# Fitting a nanobody to a bacterial acyltransferase

How does a binder grip a helical surface that mixes charged, polar and greasy side chains? Covering polar groups costs them their water, and the binder must repay that cost through hydrogen bonds or close packing. Our target is a protein annotated as a phospholipid:diacylglycerol acyltransferase from the Terrabacteria group, possibly just one domain of it.

Target sequence: MINYVTNLNEINSEQLNGFFVGWMKPISKDRHYRILENSSYFVLAIDSTTKLVVGFINALSDGLNFAFIPMLEVLPEYQKQGIGSTLMNKMLDLLDPISCIDLSCDENMQSFYEQFNMIKSHGMVIRKH

Starting nanobody: QVQLQESGGGLVQAGGSLRLSCKASGITSNKYMATWYRQAPGKERELVALITSSGNTNTVDSVKGRFTISRDNVQNTVYLEMNNLKPEDTAVYYCNAWDLSSRKDYWGQGTQVTVSS

Co-folded model of the target and the binder:
């Protein structure tokens, strides 16, 4: 059973294990927790059996016109169960008052995001290594 | 007090159709995201379809094209139209409402759907 929460009241960093799959330098679970704490909005998917976080989405926003969704990730063994779509739809419902919602993704993920009426665009990035 | 009441379940032959209803009370009709889940015997509860407070929908691949979720905000009711039913669709179907302001989940008691071959 997957439960979805929007606060950290019953969550500690030990429940945030295994994220940032494929990153050269994965963010530590303590830093991941702090990122969520400092996000304007987030949703966590929790496996009620293990109590582990198995998926998350966050957003950075002014609460008025602009939001950016920097991360949406579902752990590999939990993919293709509708968790990613549920996280995205819950986030979009929370962001409903916001007129501009942007993200960046790999080309192979664009079709996933198009199902939420997002359009392809161009971006500029700095990646510091 | 928020209450969700499912109805419309029953026994149907493969290839048939059913329409499930979830009547909500004690919650504002345009202030929750609704989700249908199902649980087959011996299996975990799984997501089937969802509808946002603004009416956007998503369905899982296994039922895409066969099941349609919709909402009537006047009647405060969420529907699941199930077509071309298969024995694999046999389960207890649960309605969930996720209140946008309180961030709380509310659950119905479930309605049985049985698809005979």
């Amino acid at each position: 059973m997957i439960n979805y929460v929007t606060n950290l009241n019953e969550i500690n960093s030990e429940q945030l294990n295994g994220f940032f799959v494929g990153w050269m330098k994965p963010i530590s679970k303590d830093r991941h927790y702090r990122i969520l704490e400092n996000s304007s909005y987030f949703v966590l998917a929790i496996d009620s059996t293990t109590k582990l976080v198995v998926g998350f989405i966050n957003a950075l926003s002014d609460g008025l016109n602009f939001a950016f969704i920097p991360m949406l990730e579902v752990l590999p063994e939990y993919q293709k169960q509708g968790i990613g779509s549920t996280l995205m739809n819950k986030m979009l419902d929370l962001l409903d008052p916001i007129s501009c919602i942007d993200l960046s993704c790999d080309e192979n993920m664009q079709s996933f995001y198009e199902q939420f009426n997002m359009i392809k665009s161009h971006g500029m990035v700095i990646r510091k290594h | 007090q928020v209450q969700l009441q499912e109805s419309g379940g029953g026994l149907v032959q493969a290839g048939g159709s059913l329409r499930l209803s979830c009547k909500a009370s004690g919650i504002t009709s345009n202030k929750y995201m609704a989700t249908w889940y199902r649980q087959a015997p011996g299996k975990e509860r799984e997501l089937v379809a969802l509808i946002t407070s603004s009416g956007n929908t998503n369905t899982v691949d296994s039922v895409k094209g066969r099941f349609t979720i919709s909402r009537d905000n006047v009647q405060n009711t969420v529907y699941l139209e199930m077509n071309n039913l298969k024995p694999e669709d046999t389960a207890v179907y649960y309605c969930n409402a996720w209140d946008l302001s309180s961030r709380k989940d509310y659950w119905g008691q479930g309605t049985q759907v049985t698809v005979s071959s």

All structures and outcomes here are computed, not measured, and real binding may differ. Numbering is sequential along each chain, with no antibody scheme. Every mutation is in the nanobody, and each mutant is compared with the template, the best design so far.

## 1. M33Q/L100V

Would M33Q/L100V outcompete the template for the target?

Prediction: No, it plausibly loses by a wide margin. In the template, Met33 of CDR1 packs against the target's Asn89 and Lys90, and Leu100 of CDR3 against Asp93. The mutant has no reliable pose. Making one contact polar while shortening the other may weaken the packing, but we cannot separate the effects.

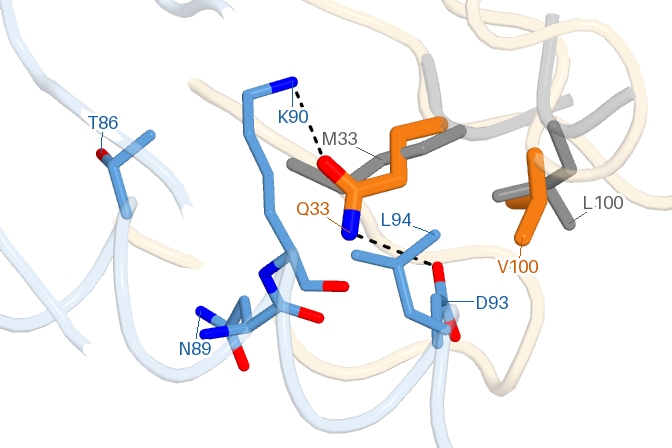
M33Q/L100V near target Asn89, Lys90 and Asp93, with old side chains gray, new ones orange and target residues blue. Throughout, dashed lines are the polar contacts of just the one model drawn; the text counts only contacts that most of the models share.

## 2. S53T/D105E

How does S53T/D105E change binding?

Prediction: It erodes binding severely. Ser53 in CDR2 hydrogen-bonds to the target's Asp93 through both backbone and side chain, while Asp105 in CDR3 only grazes target Tyr4. Both substitutions look conservative, yet no dependable pose emerges. Threonine's branch might disturb the loop.

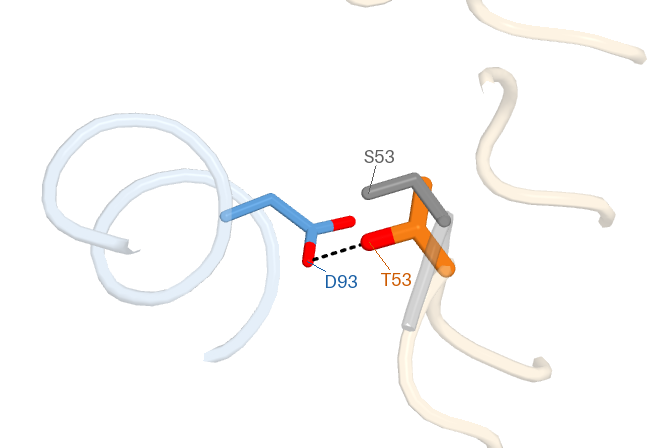
S53T beside target Asp93.

## 3. S53E/N58D

Does S53E/N58D make a weaker binder?

Prediction: Yes, weaker, with an uncertain pose. Glutamate puts negative charge where Ser53 bonds to the target's acidic Asp93. Aspartate removes the amide with which CDR2's Asn58 bonds to target Gln115. Either could be costly.

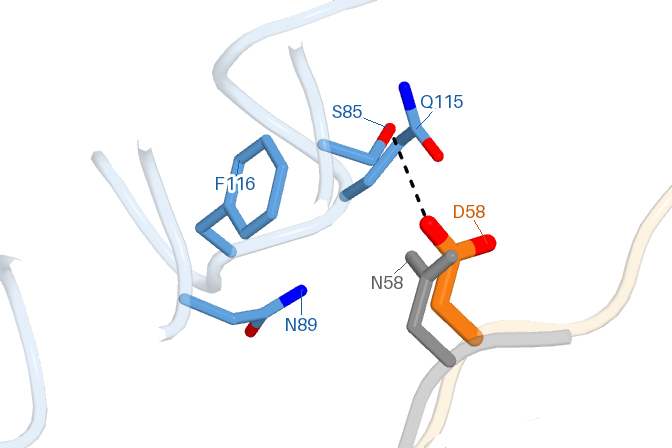
N58D with target Ser85, Asn89 and Gln115.

## 4. S54D/W98F

Does the nanobody bind better or worse after S54D/W98F?

Prediction: Much worse, and it cannot be placed reliably. Trp98 in CDR3 lies against the target's Thr6, Lys90 and Leu94, a patch that phenylalanine may be too small to cover. Ser54 in CDR2 skims target Asp93 and Asp96, which could repel an aspartate.

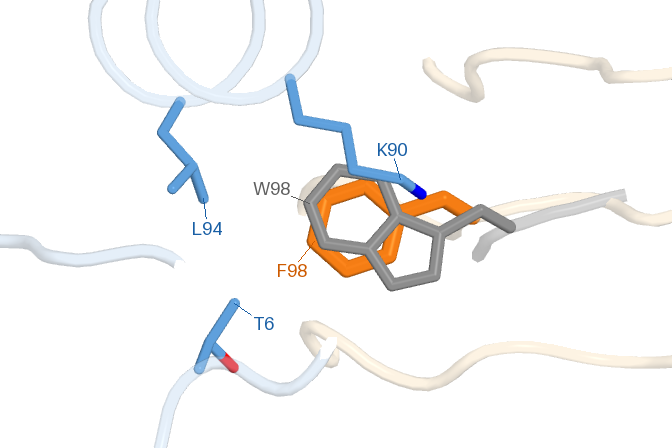
W98F with target Thr6, Lys90 and Leu94.

## 5. S54A

Is complex formation favored or disfavored by S54A?

Prediction: Neither; it is about the same. Alanine brushes the target's Asp93 and Asp96 just as serine does, so the hydroxyl seems to contribute little. We keep the starting template.

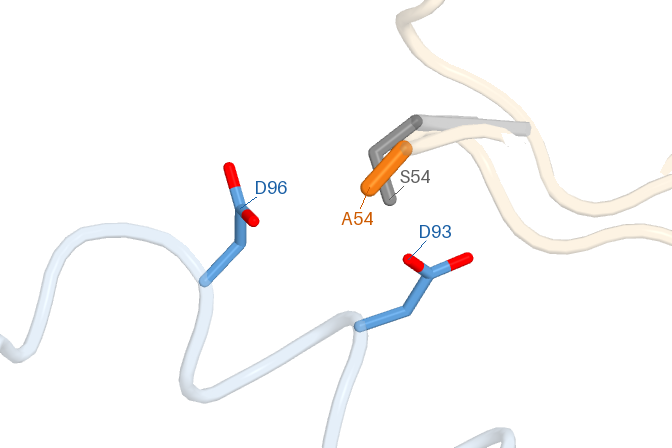
S54A near target Asp93 and Asp96.

## 6. T52A

Would T52A outcompete the template?

Prediction: Yes, plausibly it would. Thr52 in CDR2 packs against the target's Asn89 and Asp93, and alanine retains only Asn89. However, the nanobody's Asn56 gains a hydrogen bond to Asn89, and its Asn58 now rests on target Ser85. The smaller side chain perhaps lets the loop settle against the helix. This mutant becomes the template.

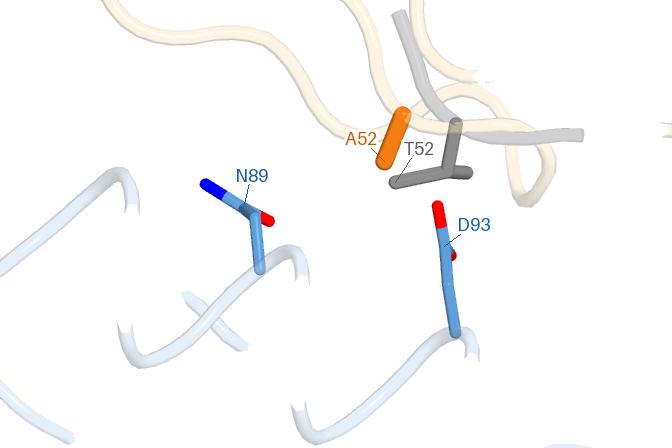
T52A beside target Asn89 and Asp93.

## 7. A52D/S53F

What does A52D/S53F do to binding?

Prediction: It cuts binding sharply, leaving no trustworthy pose. A carboxylate replaces the methyl that touches the target's Asn89, and a bulky ring replaces the hydroxyl bonded to Asp93. Repulsion from Asp93, crowding or both may be responsible.

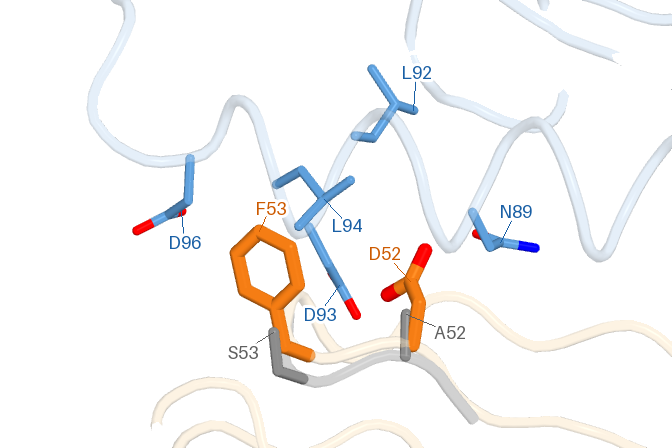
A52D/S53F laid onto the template's pose, with target Asn89, Asp93 and Asp96.

## 8. M33G/A52T

Is the nanobody a weaker binder with M33G/A52T?

Prediction: Yes, far weaker, with no settled pose. Position 52 merely returns to the threonine that the starting design accommodates. Suspicion therefore falls mainly on glycine, which has no side chain to lay against the target's Asn89 and Lys90.

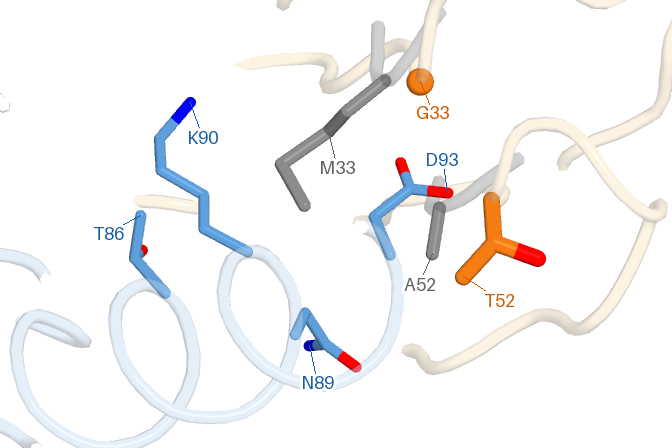
M33G/A52T with target Asn89, Lys90 and Asp93.

## 9. M33N/S54D

Is binding better or worse after M33N/S54D?

Prediction: Far worse, and the pose is unreliable. Short, polar asparagine is probably a poor substitute for methionine against the target's Asn89 and Lys90. Position 54 also brings negative charge near target Asp93 again, so both mutations are suspects.

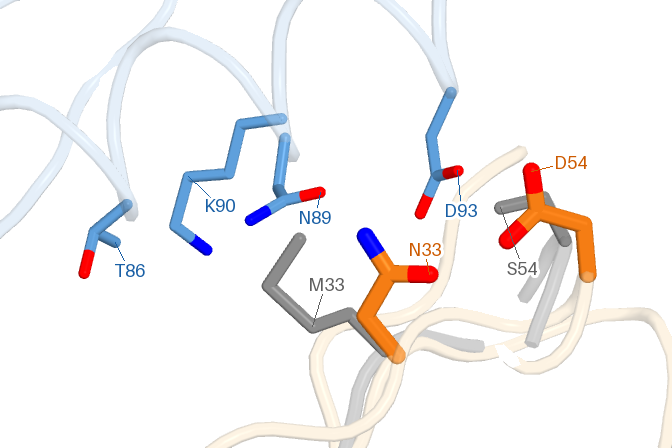
M33N/S54D laid onto the template's pose, with target Asn89, Lys90 and Asp93.

## 10. N56T/D105R

Does N56T/D105R favor or disfavor the complex?

Prediction: It strongly disfavors it, and no clear pose remains. Threonine may not reach the target's Asn89, to which Asn56 in CDR2 bonds. Arginine reverses the charge at position 105, whose faint contact with target Tyr4 explains little.

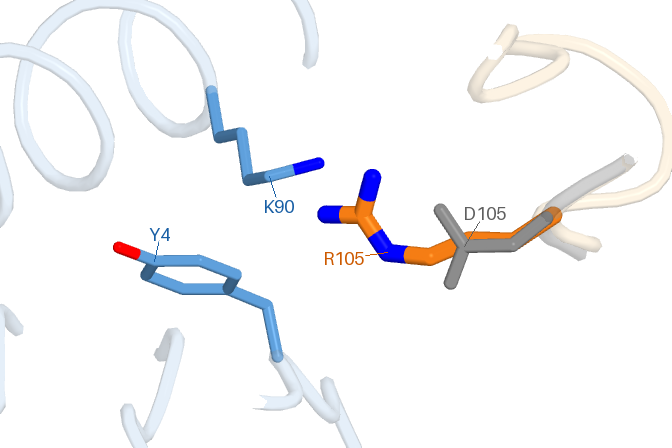
D105R laid onto the template's pose, near target Tyr4 and Lys90.

## 11. N58L/R103F

Would N58L/R103F beat the template to the target?

Prediction: Plausibly not; they look evenly matched. Leu58 still packs against the target's Ser85 but lacks asparagine's hydrogen bonds to Ser85 and Gln115. In CDR3, Phe103 meets target Leu94 in place of arginine's bond and packing with Thr6. The nanobody's Ala52 also loses touch with Asn89. Nonpolar contact may offset these losses, and the template stays.

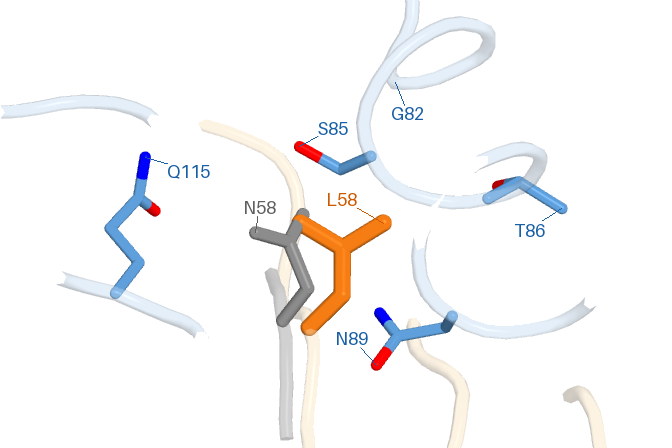
N58L with target Ser85 and Gln115.

## 12. M33N/A52T

How does M33N/A52T affect binding?

Prediction: It undermines binding badly, with no credible pose. This mutant is simply the starting design with Asn33. Even without Asp54, then, asparagine appears unable to replace methionine's packing against the target's Asn89 and Lys90.

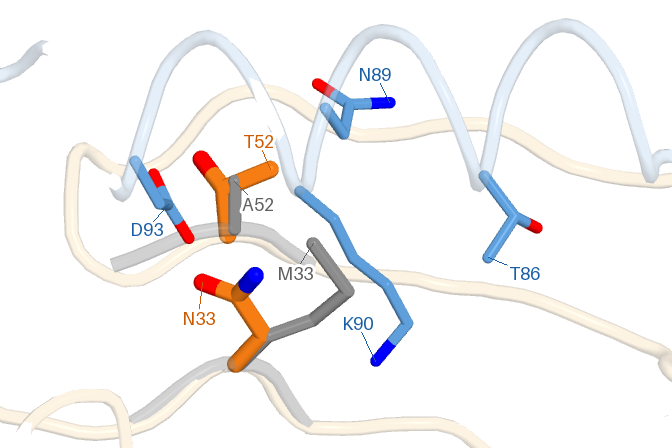
M33N/A52T laid onto the template's pose, with target Asn89, Lys90 and Asp93.

## 13. M33G/W98F

Does M33G/W98F weaken the binder?

Prediction: Yes, greatly, and its placement is uncertain. Met33 and Trp98 both lean on the target's Lys90, and Trp98 also covers Leu94. Shrinking both probably uncovers the lysine's hydrocarbon stem, though phenylalanine's share of the loss is unknown.

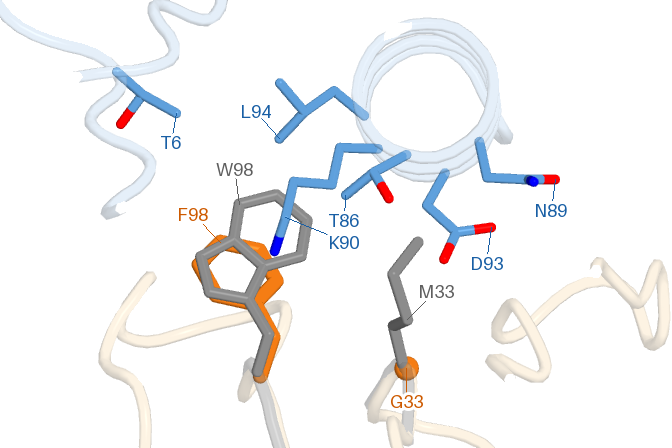
M33G/W98F laid onto the template's pose, with target Asn89, Lys90 and Leu94.

## 14. S53I/N56Y

Does S53I/N56Y bind better or worse?

Prediction: Much worse. Ile53 keeps the backbone bond to the target's Asp93 but puts hydrocarbon against it in place of a hydroxyl. Tyr56 packs against target Phe116 and Asn117, giving up the bond to Asn89, and the nanobody's Asn58 loses its bond to Gln115. The new packing apparently cannot repay these losses.

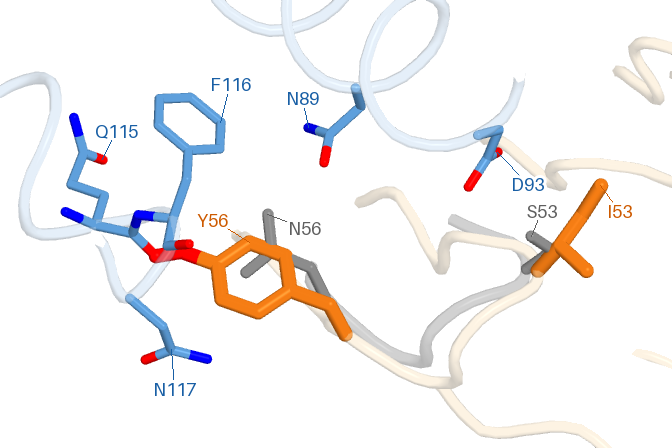
S53I/N56Y with target Asn89, Asp93, Phe116 and Asn117.

## 15. S53G/N58Y

Is complex formation favored or disfavored by S53G/N58Y?

Prediction: Strongly favored. Gly53 loses the side-chain bond to the target's Asp93 but keeps the backbone bond, and the nanobody's Ser54 adds another through its backbone. Tyr58 trades hydrogen bonds with target Ser85 and Gln115 for packing across Gly82 and Ser85, where small residues may leave room for a ring. Either mutation could drive the gain, and both enter the template.

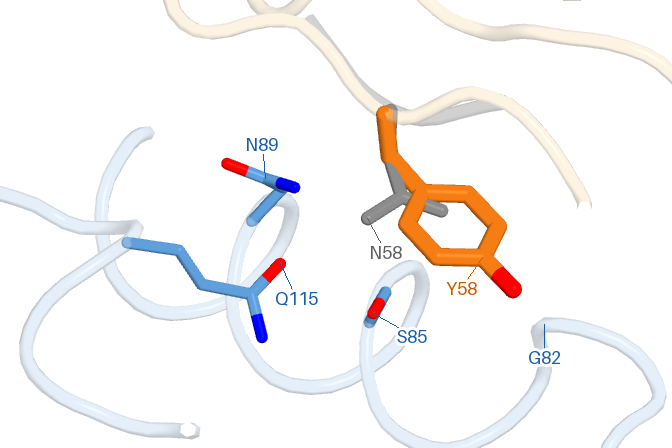
N58Y with target Gly82, Ser85 and Gln115.

## 16. G53N/L100V

Would G53N/L100V outcompete the template?

Prediction: Yes, plausibly, and we carry both mutations forward. Asn53 preserves the backbone bond to the target's Asp93. Like glycine, asparagine tolerates unusual backbone angles, which might suit this loop. Val100 packs against target Leu94 as well as Asp93. We cannot divide the credit, but valine's presence here points to M33Q as the likelier problem in the first mutant.

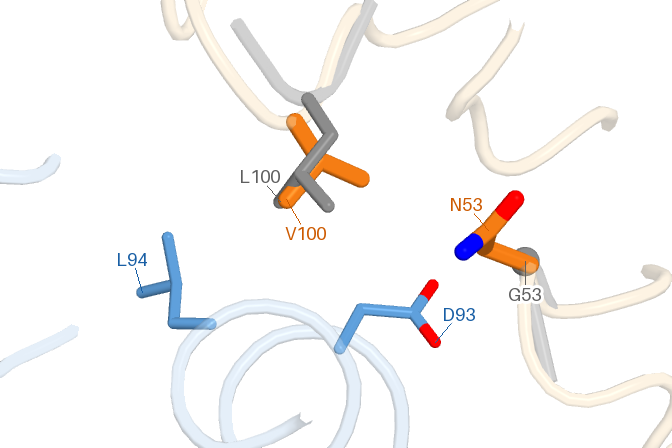
G53N/L100V beside target Asp93 and Leu94.

## What does this target want?

The best design is T52A/S53N/N58Y/L100V, which has a confidently modelled interface and is predicted to bind far better than the start.

Final nanobody: QVQLQESGGGLVQAGGSLRLSCKASGITSNKYMATWYRQAPGKERELVALIANSGNTYTVDSVKGRFTISRDNVQNTVYLEMNNLKPEDTAVYYCNAWDVSSRKDYWGQGTQVTVSS

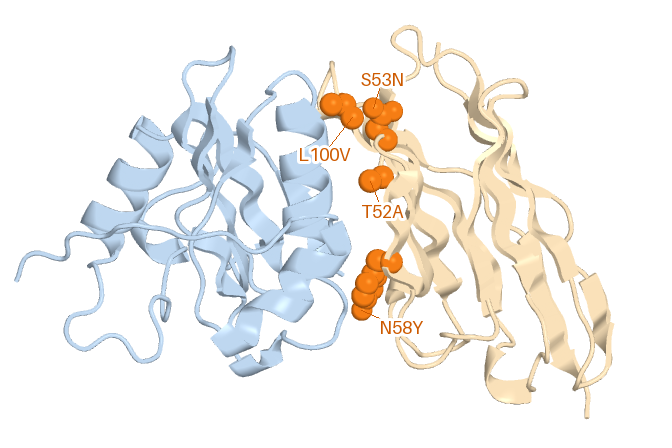
The final complex, with the target pale blue, the nanobody pale orange and side chains that differ from the start as orange spheres.

The predictions favor broad nonpolar cover for the target's Asn89, Lys90 and Leu94, supplied by the nanobody's Met33, Trp98 and Val100. In CDR2 they favor small Ala52, Asn56 bonded to target Asn89, and glycine or asparagine at 53, with the backbones of 53 and 54 bonding to target Asp93. The ring of Tyr58 covers target Gly82 and Ser85. Around this core, the nanobody's Leu50 packs against target Thr86 and Asn89, Arg103 against Thr6 and Leu94, and framework residues Glu44, Arg45 and Trp107 meet Met1.

The predictions argue against shortening Met33 or making it polar. Acidic residues at 52 to 54 or 58, branched or aromatic ones at 53, and replacements for Asn56, Trp98 or Asp105 also look risky, although each appears only alongside another mutation.